# Tuning a nanobody against a tetratricopeptide repeat protein

The starting design is a nanobody (VHH) that sits against the helices of a tetratricopeptide repeat protein from an Acidobacteriota bacterium.

Target sequence: MSSRIETLRSFLEASPDDCFVRYGLAQEHVKAGADEAAIEEFQRILAIDPTYQAAYYHAGRAHQRLGQNSAAGDVFERGIEMSVTNGDPHARSELEAALAELPSSN

Starting nanobody: QVQLVESGGGLVQSGDSLRLSCTASGRSLRNSITGWYRQAPGKRRELVADILPSGRTGYADSVKGRFTISRDNTKDTVYLQMNSLKPEDTAVYYCNALIKSILGEYWGKGTQVTVSS

A model of the two together, with the target as the first chain:
Amino acid sequence: MSSRIETLRSFLEASPDDCFVRYGLAQEHVKAGADEAAIEEFQRILAIDPTYQAAYYHAGRAHQRLGQNSAAGDVFERGIEMSVTNGDPHARSELEAALAELPSSN
Amino acid sequence: QVQLVESGGGLVQSGDSLRLSCTASGRSLRNSITGWYRQAPGKRRELVADILPSGRTGYADSVKGRFTISRDNTKDTVYLQMNSLKPEDTAVYYCNALIKSILGEYWGKGTQVTVSS
Repeated sequence: MSSRIETLRSFLEASPDDCFVRYGLAQEHVKAGADEAAIEEFQRILAIDPTYQAAYYHAGRAHQRLGQNSAAGDVFERGIEMSVTNGDPHARSELEAALAELPSSN
Repeated sequence: QVQLVESGGGLVQSGDSLRLSCTASGRSLRNSITGWYRQAPGKRRELVADILPSGRTGYADSVKGRFTISRDNTKDTVYLQMNSLKPEDTAVYYCNALIKSILGEYWGKGTQVTVSS
């Protein structure tokens, strides 16, 4: 009947502000190689919940795959700030490592 | 960190049923997007079924009406009930979960299902 994308989109029609389901949709776009579509969904998540640290991480990775290193750095830095606010040292460590991998930090 | 463990695979005949189980290493799948994927030899991994935290489910067209995904939160287990199995269902079946509290998407190592005609 439906793919995971179709299942997630159908749920979001009834619950458009569900950030976790939208995060799942964005991750399906990542798996399909559709990084621009994934970033659009991550941006919608962050407009609803600016503390959603996983969205910063994966949006930054998507920007990085698109060669958009400045945008990747910006979202990683915002994610680090949110991980400190959320009290989440594991997320902070992952975001800091991702930021450190970017060539512009050289 | 999170390890997904599949069980219940095996060799069966066409028309038989099997039930696959997936657990996370001591963690609940209650607030996850959990799904079953399969990969036949020489083919891409494909989604078979998924279940949302709400309990809403989705199925691939090829398994609709034959397979049922469910979650038992008291056992922290997600099941795939596979009825009316066909040789075309032969594949390694992988549990997949997206868990709200952490960054990553997790995969099990897979369980082989073989359906002879």

Residues are numbered sequentially along each chain, not by an antibody scheme. Every structure and outcome here is a computed prediction, with no laboratory measurement behind it.

The binder surrounds target Arg4 with a salt bridge from Asp50, hydrogen bonds from Tyr37 and Asn96, and packing from Leu47. Binder Ile33, Pro53, Leu98 and Lys100 gather around target Phe20, while Leu52 and Arg56 cover target Phe11. Each mutant is made from the current lead, the best design so far, and compared with it.

## 1. Gly35 to Glu

What happens when binder Gly35, in CDR1, becomes Glu?

Prediction: The mutant ranks worse. Gly35 only grazes target Arg4, and with Glu the complex has no reliable pose. Although an acid could pair with arginine, there may be too little room for it here.

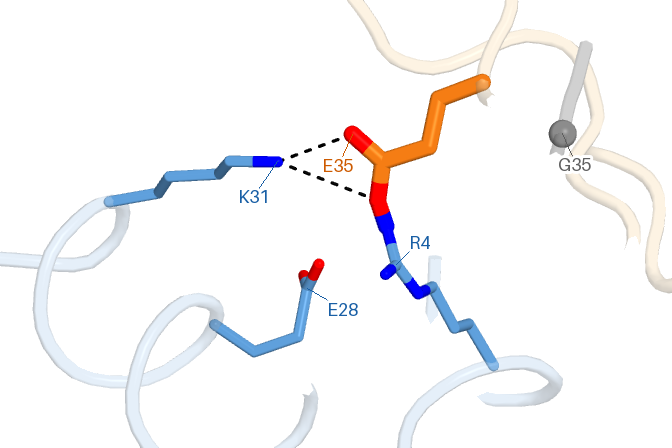
Gly35 to Glu, with the old residue in gray, the new side chain in orange and target Arg4, Glu28 and Lys31 in blue. Each close-up shows one of several predicted models, with close polar atoms joined by dashes; the description keeps to bonds found in a majority of the models.

## 2. Leu52 to Gln

How does the binder fare with Leu52 to Gln in CDR2?

Prediction: It ranks worse. Leu52 rests against target Phe11, whereas the mutant cannot be placed with confidence. A polar amide is probably a poorer partner for that aromatic ring.

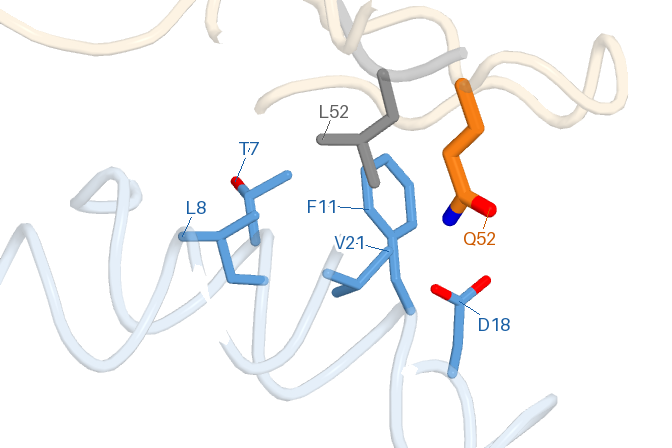
Leu52 to Gln beside target Thr7, Leu8 and Phe11.

## 3. Lys100 to Tyr

What does Lys100 to Tyr do in the binder's CDR3?

Prediction: This mutant ranks worse. Lys100 lies against target Phe20, and its replacement leaves the pose uncertain. A broad ring may not fit where a slender, flexible chain does.

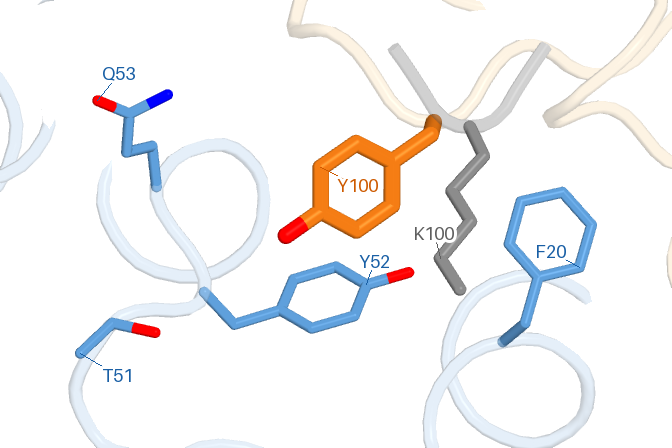
Lys100 to Tyr near target Phe20 and Tyr52.

## 4. Glu105 to Arg

What follows from reversing a CDR3 charge with Glu105 to Arg?

Prediction: The reversal ranks worse. Binder Glu105 forms a salt bridge with target Lys31, though it also lies near the like-charged target Glu28. The mutant has no dependable pose, perhaps because Arg brings a positive charge toward Lys31.

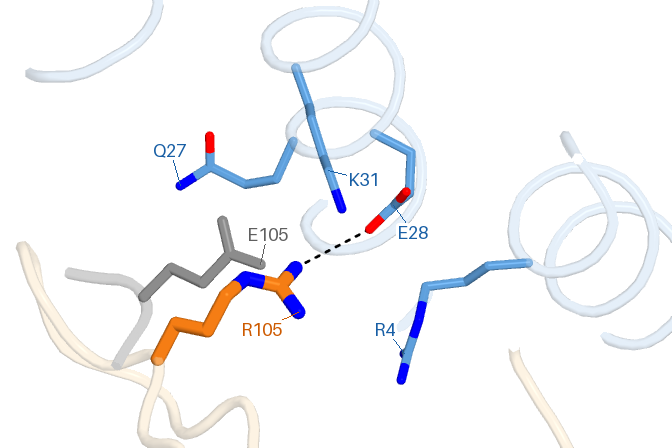
Glu105 to Arg with target Arg4, Gln27, Glu28 and Lys31.

## 5. Ile33 to Thr and Gly58 to Thr

How do Ile33 to Thr in CDR1 and Gly58 to Thr in CDR2 fare together?

Prediction: The pair ranks worse. In the current lead, Ile33 meets target Phe20 and Gly58 just brushes target Thr7. The mutant's placement is uncertain, and this comparison cannot separate the two mutations.

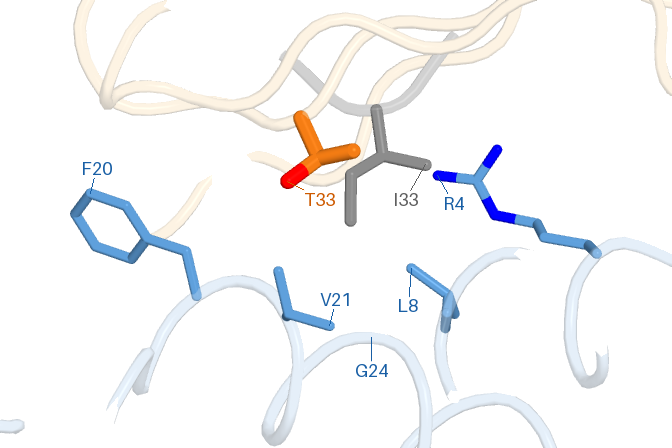
Ile33 to Thr near target Arg4, Leu8 and Phe20.

## 6. Glu105 to Thr

Where does the binder rank with Glu105 to Thr?

Prediction: It ranks about the same, and the mutation is not kept. Thr105 makes no lasting target contact. Losing the attraction to target Lys31 may be offset by losing the repulsion from target Glu28, at least in this design.

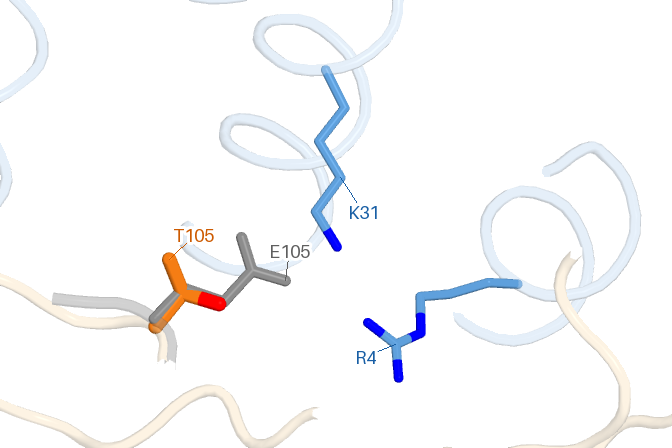
Glu105 to Thr with target Arg4 and Lys31.

## 7. Leu98 to His

What is the effect of Leu98 to His in CDR3?

Prediction: The mutant ranks worse. Binder Leu98 nestles against target Phe20, Tyr23 and Gln27, and no trustworthy pose emerges with His. A flat, polar ring likely suits this largely aromatic patch less well.

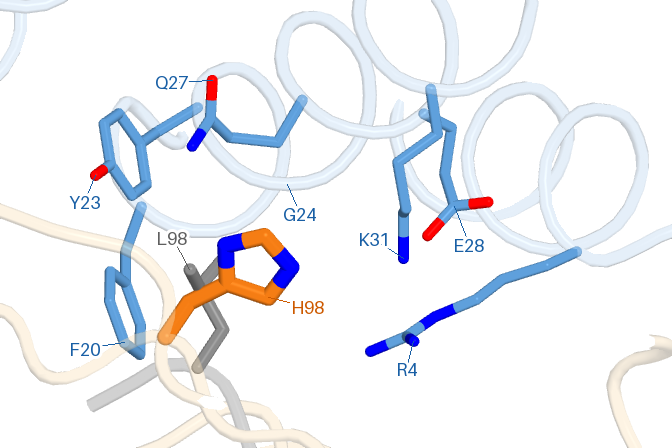
Leu98 to His near target Phe20, Tyr23 and Gln27.

## 8. Lys100 to Pro

How does the binder respond to Lys100 to Pro?

Prediction: It ranks worse. Lysine's contact with target Phe20 gives way to an uncertain pose. Proline has less reach and restricts the backbone, and either could disturb CDR3.

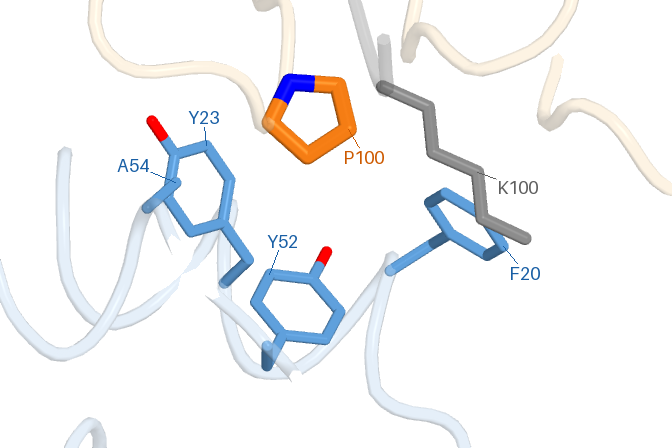
Lys100 to Pro beside target Phe20, Tyr23 and Tyr52.

## 9. Ser32 to Ala and Ile33 to Thr

What comes of the neighboring CDR1 mutations Ser32 to Ala and Ile33 to Thr?

Prediction: Together they rank worse. Binder Ser32 skims target Phe20 and Ile33 sits against it, but the mutant has no reliable placement. Both mutants carrying Thr33 have fallen behind, which casts suspicion on it without isolating it.

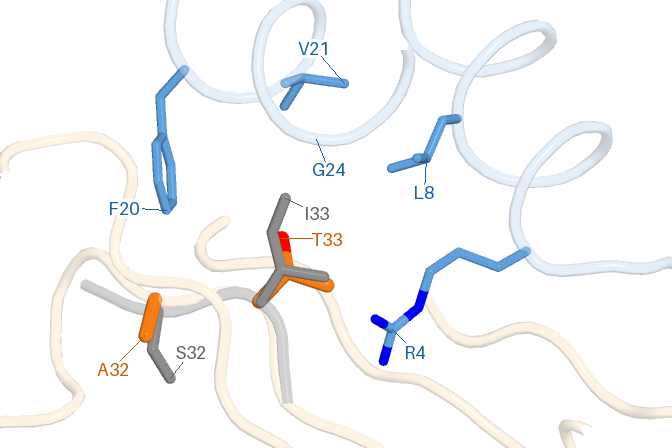
Ser32 to Ala and Ile33 to Thr, laid onto the earlier design's pose, near target Arg4, Leu8 and Phe20.

## 10. Ile33 to Val and Glu105 to Asp

What if Ile33 to Val and Glu105 to Asp each remove a carbon from the binder?

Prediction: The result ranks worse, so the starting design remains the current lead. Shorter side chains might reach target Phe20 and Lys31, respectively, less well. With no secure pose and two mutations at once, the cause stays open.

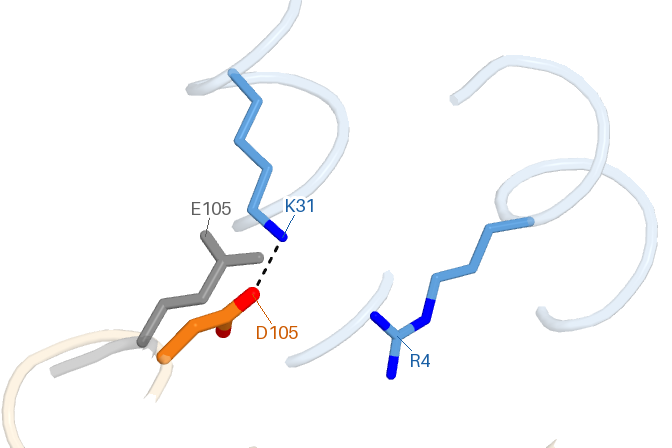
Glu105 to Asp with target Arg4 and Lys31.

## 11. Gly55 to Asp

How does Gly55 to Asp in CDR2 affect the design?

Prediction: The mutant ranks better and becomes the current lead. Neither Gly55 nor Asp55 holds a steady contact with the target, although binder Ile102 now meets target Gln53. The local contacts do not explain the gain.

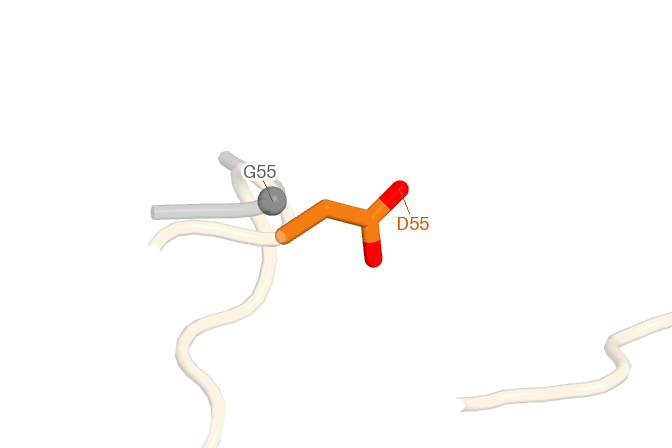
Gly55 to Asp, with no target residue close enough to be drawn.

## 12. Gly58 to Thr

What does Gly58 to Thr do as a single mutation?

Prediction: It ranks better and is carried forward with Asp55. Binder Thr58 packs against target Thr7, which glycine hardly reached, suggesting that a side chain fills a gap. Elsewhere, binder Tyr37 loses its hydrogen bond to target Arg4, and binder Arg56 leaves target Phe11. The result points further to Thr33 as the trouble in mutant 5, though that design lacked Asp55.

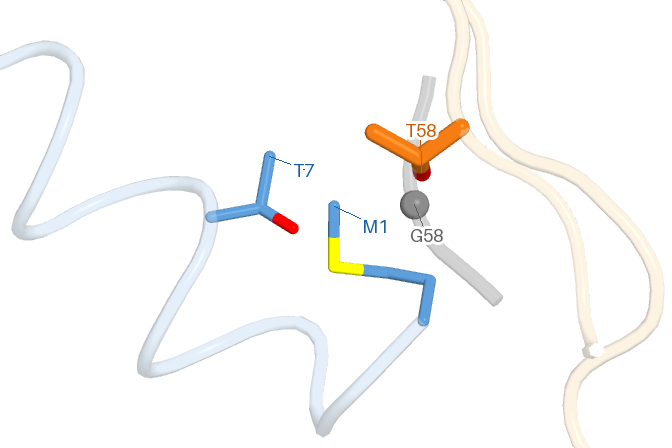
Gly58 to Thr beside target Met1 and Thr7.

## 13. Lys100 to Leu

Where does the binder stand after Lys100 to Leu?

Prediction: It ranks far worse. In the current lead, Lys100 touches both target Phe20 and Tyr52, while the mutant yields no convincing pose. Hydrophobic character alone does not appear to replace lysine's length, flexibility or charge.

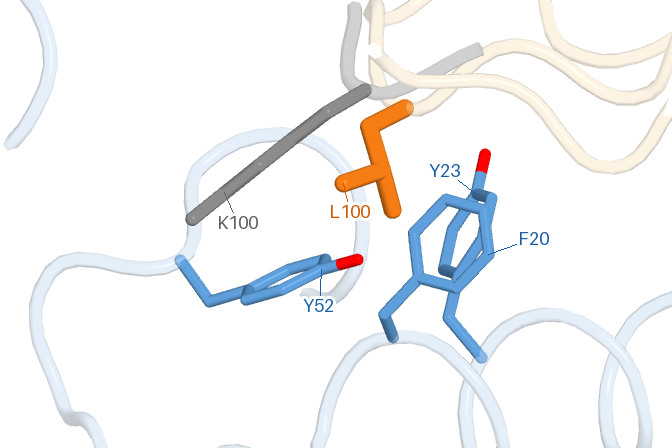
Lys100 to Leu near target Phe20, Tyr23 and Tyr52.

## 14. Thr58 to Ala and Ser101 to Pro

What happens when Thr58 to Ala in CDR2 accompanies Ser101 to Pro in CDR3?

Prediction: The pair ranks better, and both mutations join the current lead. Binder Ala58 keeps the contact with target Thr7. Ser101 only grazed target Tyr23 and Ala54, and Pro101 has no steady partner, though it may stiffen the loop.

Elsewhere, binder Leu47 gains target Ser3, Leu52 gains target Leu8, and Arg56 adds a hydrogen bond to the backbone of target Ser10. Binder Lys100 leaves target Tyr52, and Ile102 leaves target Gln53 and Tyr57. Neither mutation can take sole credit.

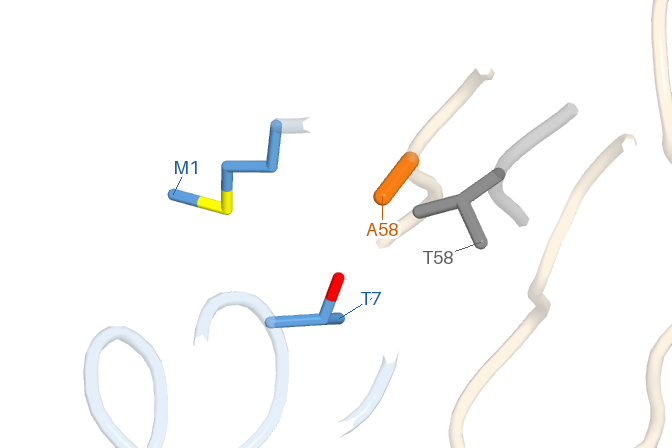
Thr58 to Ala beside target Met1 and Thr7.

## 15. Lys100 to Leu beside Pro101

How does Lys100 to Leu fare now that the binder carries Ala58 and Pro101?

Prediction: It ranks worse. Leu100 contacts target Phe20 and adds Tyr23, but the pose shifts. Binder Ile33 gains target Leu8, and Leu47 gains target Thr7 and a backbone hydrogen bond with target Ser2. However, binder Leu52 loses target Leu8, and Arg56 loses its hydrogen bonding to target Ser10. These CDR2 losses may outweigh the gains.

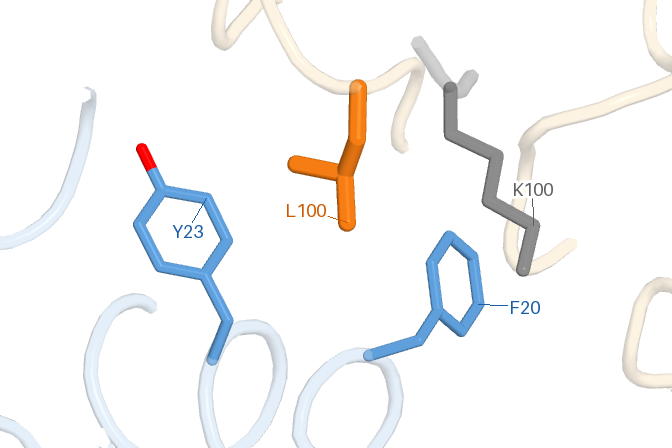
Lys100 to Leu with target Phe20 and Tyr23.

## 16. Glu105 to Ser

What is the outcome of Glu105 to Ser in the binder?

Prediction: The mutant ranks worse. Ser105 scarcely reaches target Lys31, and the salt bridge is gone. Yet Thr gave up that bridge at no clear cost in the starting design, so the lost contact is not a full explanation.

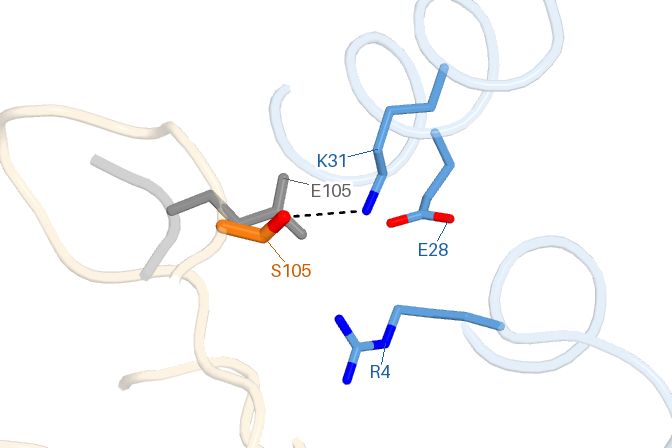
Glu105 to Ser near target Arg4, Glu28 and Lys31.

## 17. Arg56 to Tyr

What does Arg56 to Tyr do in CDR2?

Prediction: This mutant ranks better and takes over as the current lead. Binder Arg56 hydrogen-bonds to target Ser10 and lies against Ser10 and Phe11, whereas Tyr56 covers target Thr7 and Phe11. Binder Ala58 also gains target Met1. An aromatic ring seems to suit this helix face well enough to outweigh the lost hydrogen bonds.

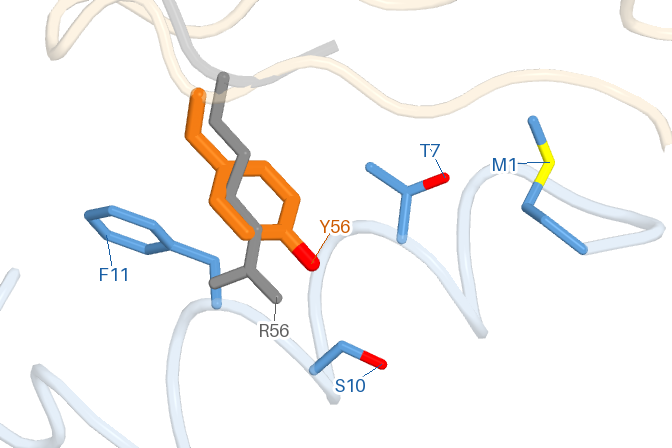
Arg56 to Tyr with target Met1, Thr7, Ser10 and Phe11.

## 18. Ile33 to Ser and Leu52 to Tyr

How does the binder fare with both Ile33 to Ser and Leu52 to Tyr?

Prediction: It ranks far worse. Ile33 contacts target Arg4, Leu8 and Phe20, and Leu52 contacts target Leu8 and Phe11. The mutant cannot be reliably positioned. Ser may leave a hollow and Tyr may crowd its neighbors, but their effects cannot be separated.

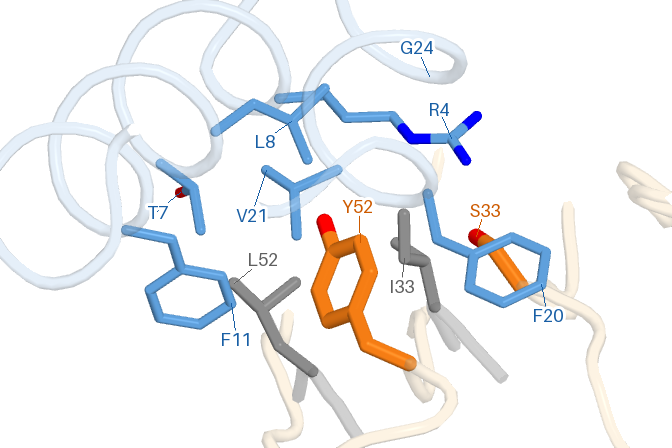
Ile33 to Ser and Leu52 to Tyr near target Arg4, Leu8, Phe11 and Phe20.

## 19. Lys100 to Ile

What follows from Lys100 to Ile in CDR3?

Prediction: The mutant ranks far worse. Binder Ile100 keeps target Phe20 and adds Tyr23, but binder Leu98 loses both rings and Leu103 loses Phe20. The branched side chain appears to make its contacts at its neighbors' expense.

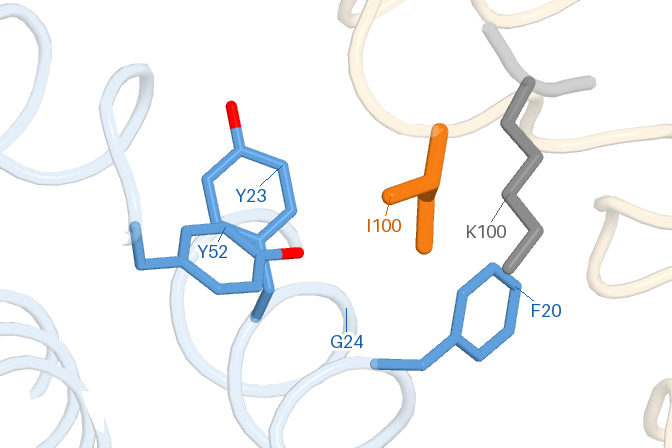
Lys100 to Ile, with the old binder laid onto the new pose, near target Phe20, Tyr23 and Tyr52.

## The final design and what the target wants

The best design overall is mutant 17, which ranks far better than the start and has a confidently predicted interface. It carries Gly55 to Asp, Arg56 to Tyr, Gly58 to Ala (by way of Thr) and Ser101 to Pro.

Final nanobody: QVQLVESGGGLVQSGDSLRLSCTASGRSLRNSITGWYRQAPGKRRELVADILPSDYTAYADSVKGRFTISRDNTKDTVYLQMNSLKPEDTAVYYCNALIKPILGEYWGKGTQVTVSS

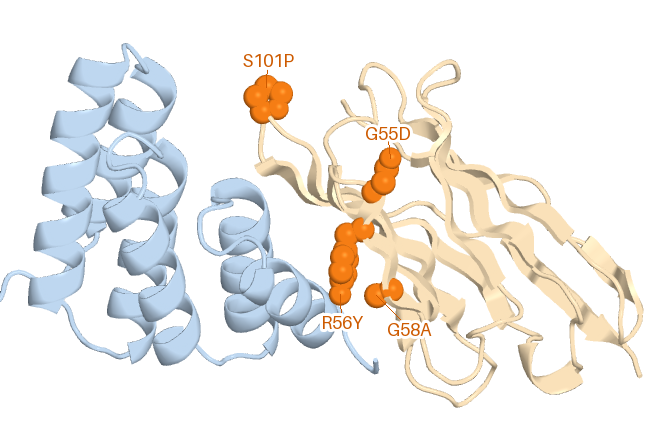
The whole final complex, with the target in pale blue, the binder in pale orange and the side chains that differ from the start as orange spheres.

The predictions favor a binder that covers the target's exposed nonpolar residues with closely fitting aliphatic side chains. Binder Ile33 and Leu52 span target Leu8, Phe11 and Phe20, Pro53 adds to the cover on Phe20, and Leu98 and Leu103 meet target Phe20 and Tyr23. Target Arg4 keeps an acidic partner in binder Asp50 and a hydrogen bond with Asn96, with Tyr37 and Leu47 packed alongside.

In CDR2, the predictions favor an aromatic side chain at binder position 56, against target Thr7 and Phe11, and a small one such as Ala or Thr at 58. Asp55 is favored for reasons the contacts leave unclear, and Pro101 is supported only together with Ala58. At 105, Glu facing target Lys31 is a reasonable choice, although Thr matches it in the starting design.

The predictions argue against Glu at binder position 35, Arg or Ser at 105, and polar replacements for Leu52 or Leu98. Shrinking Ile33 also looks unfavorable, though it is only tested alongside other mutations. Most consistently, they favor keeping the long, flexible Lys100 against target Phe20: Tyr, Pro, Leu and Ile all rank worse, even where the new side chain touches more of the target.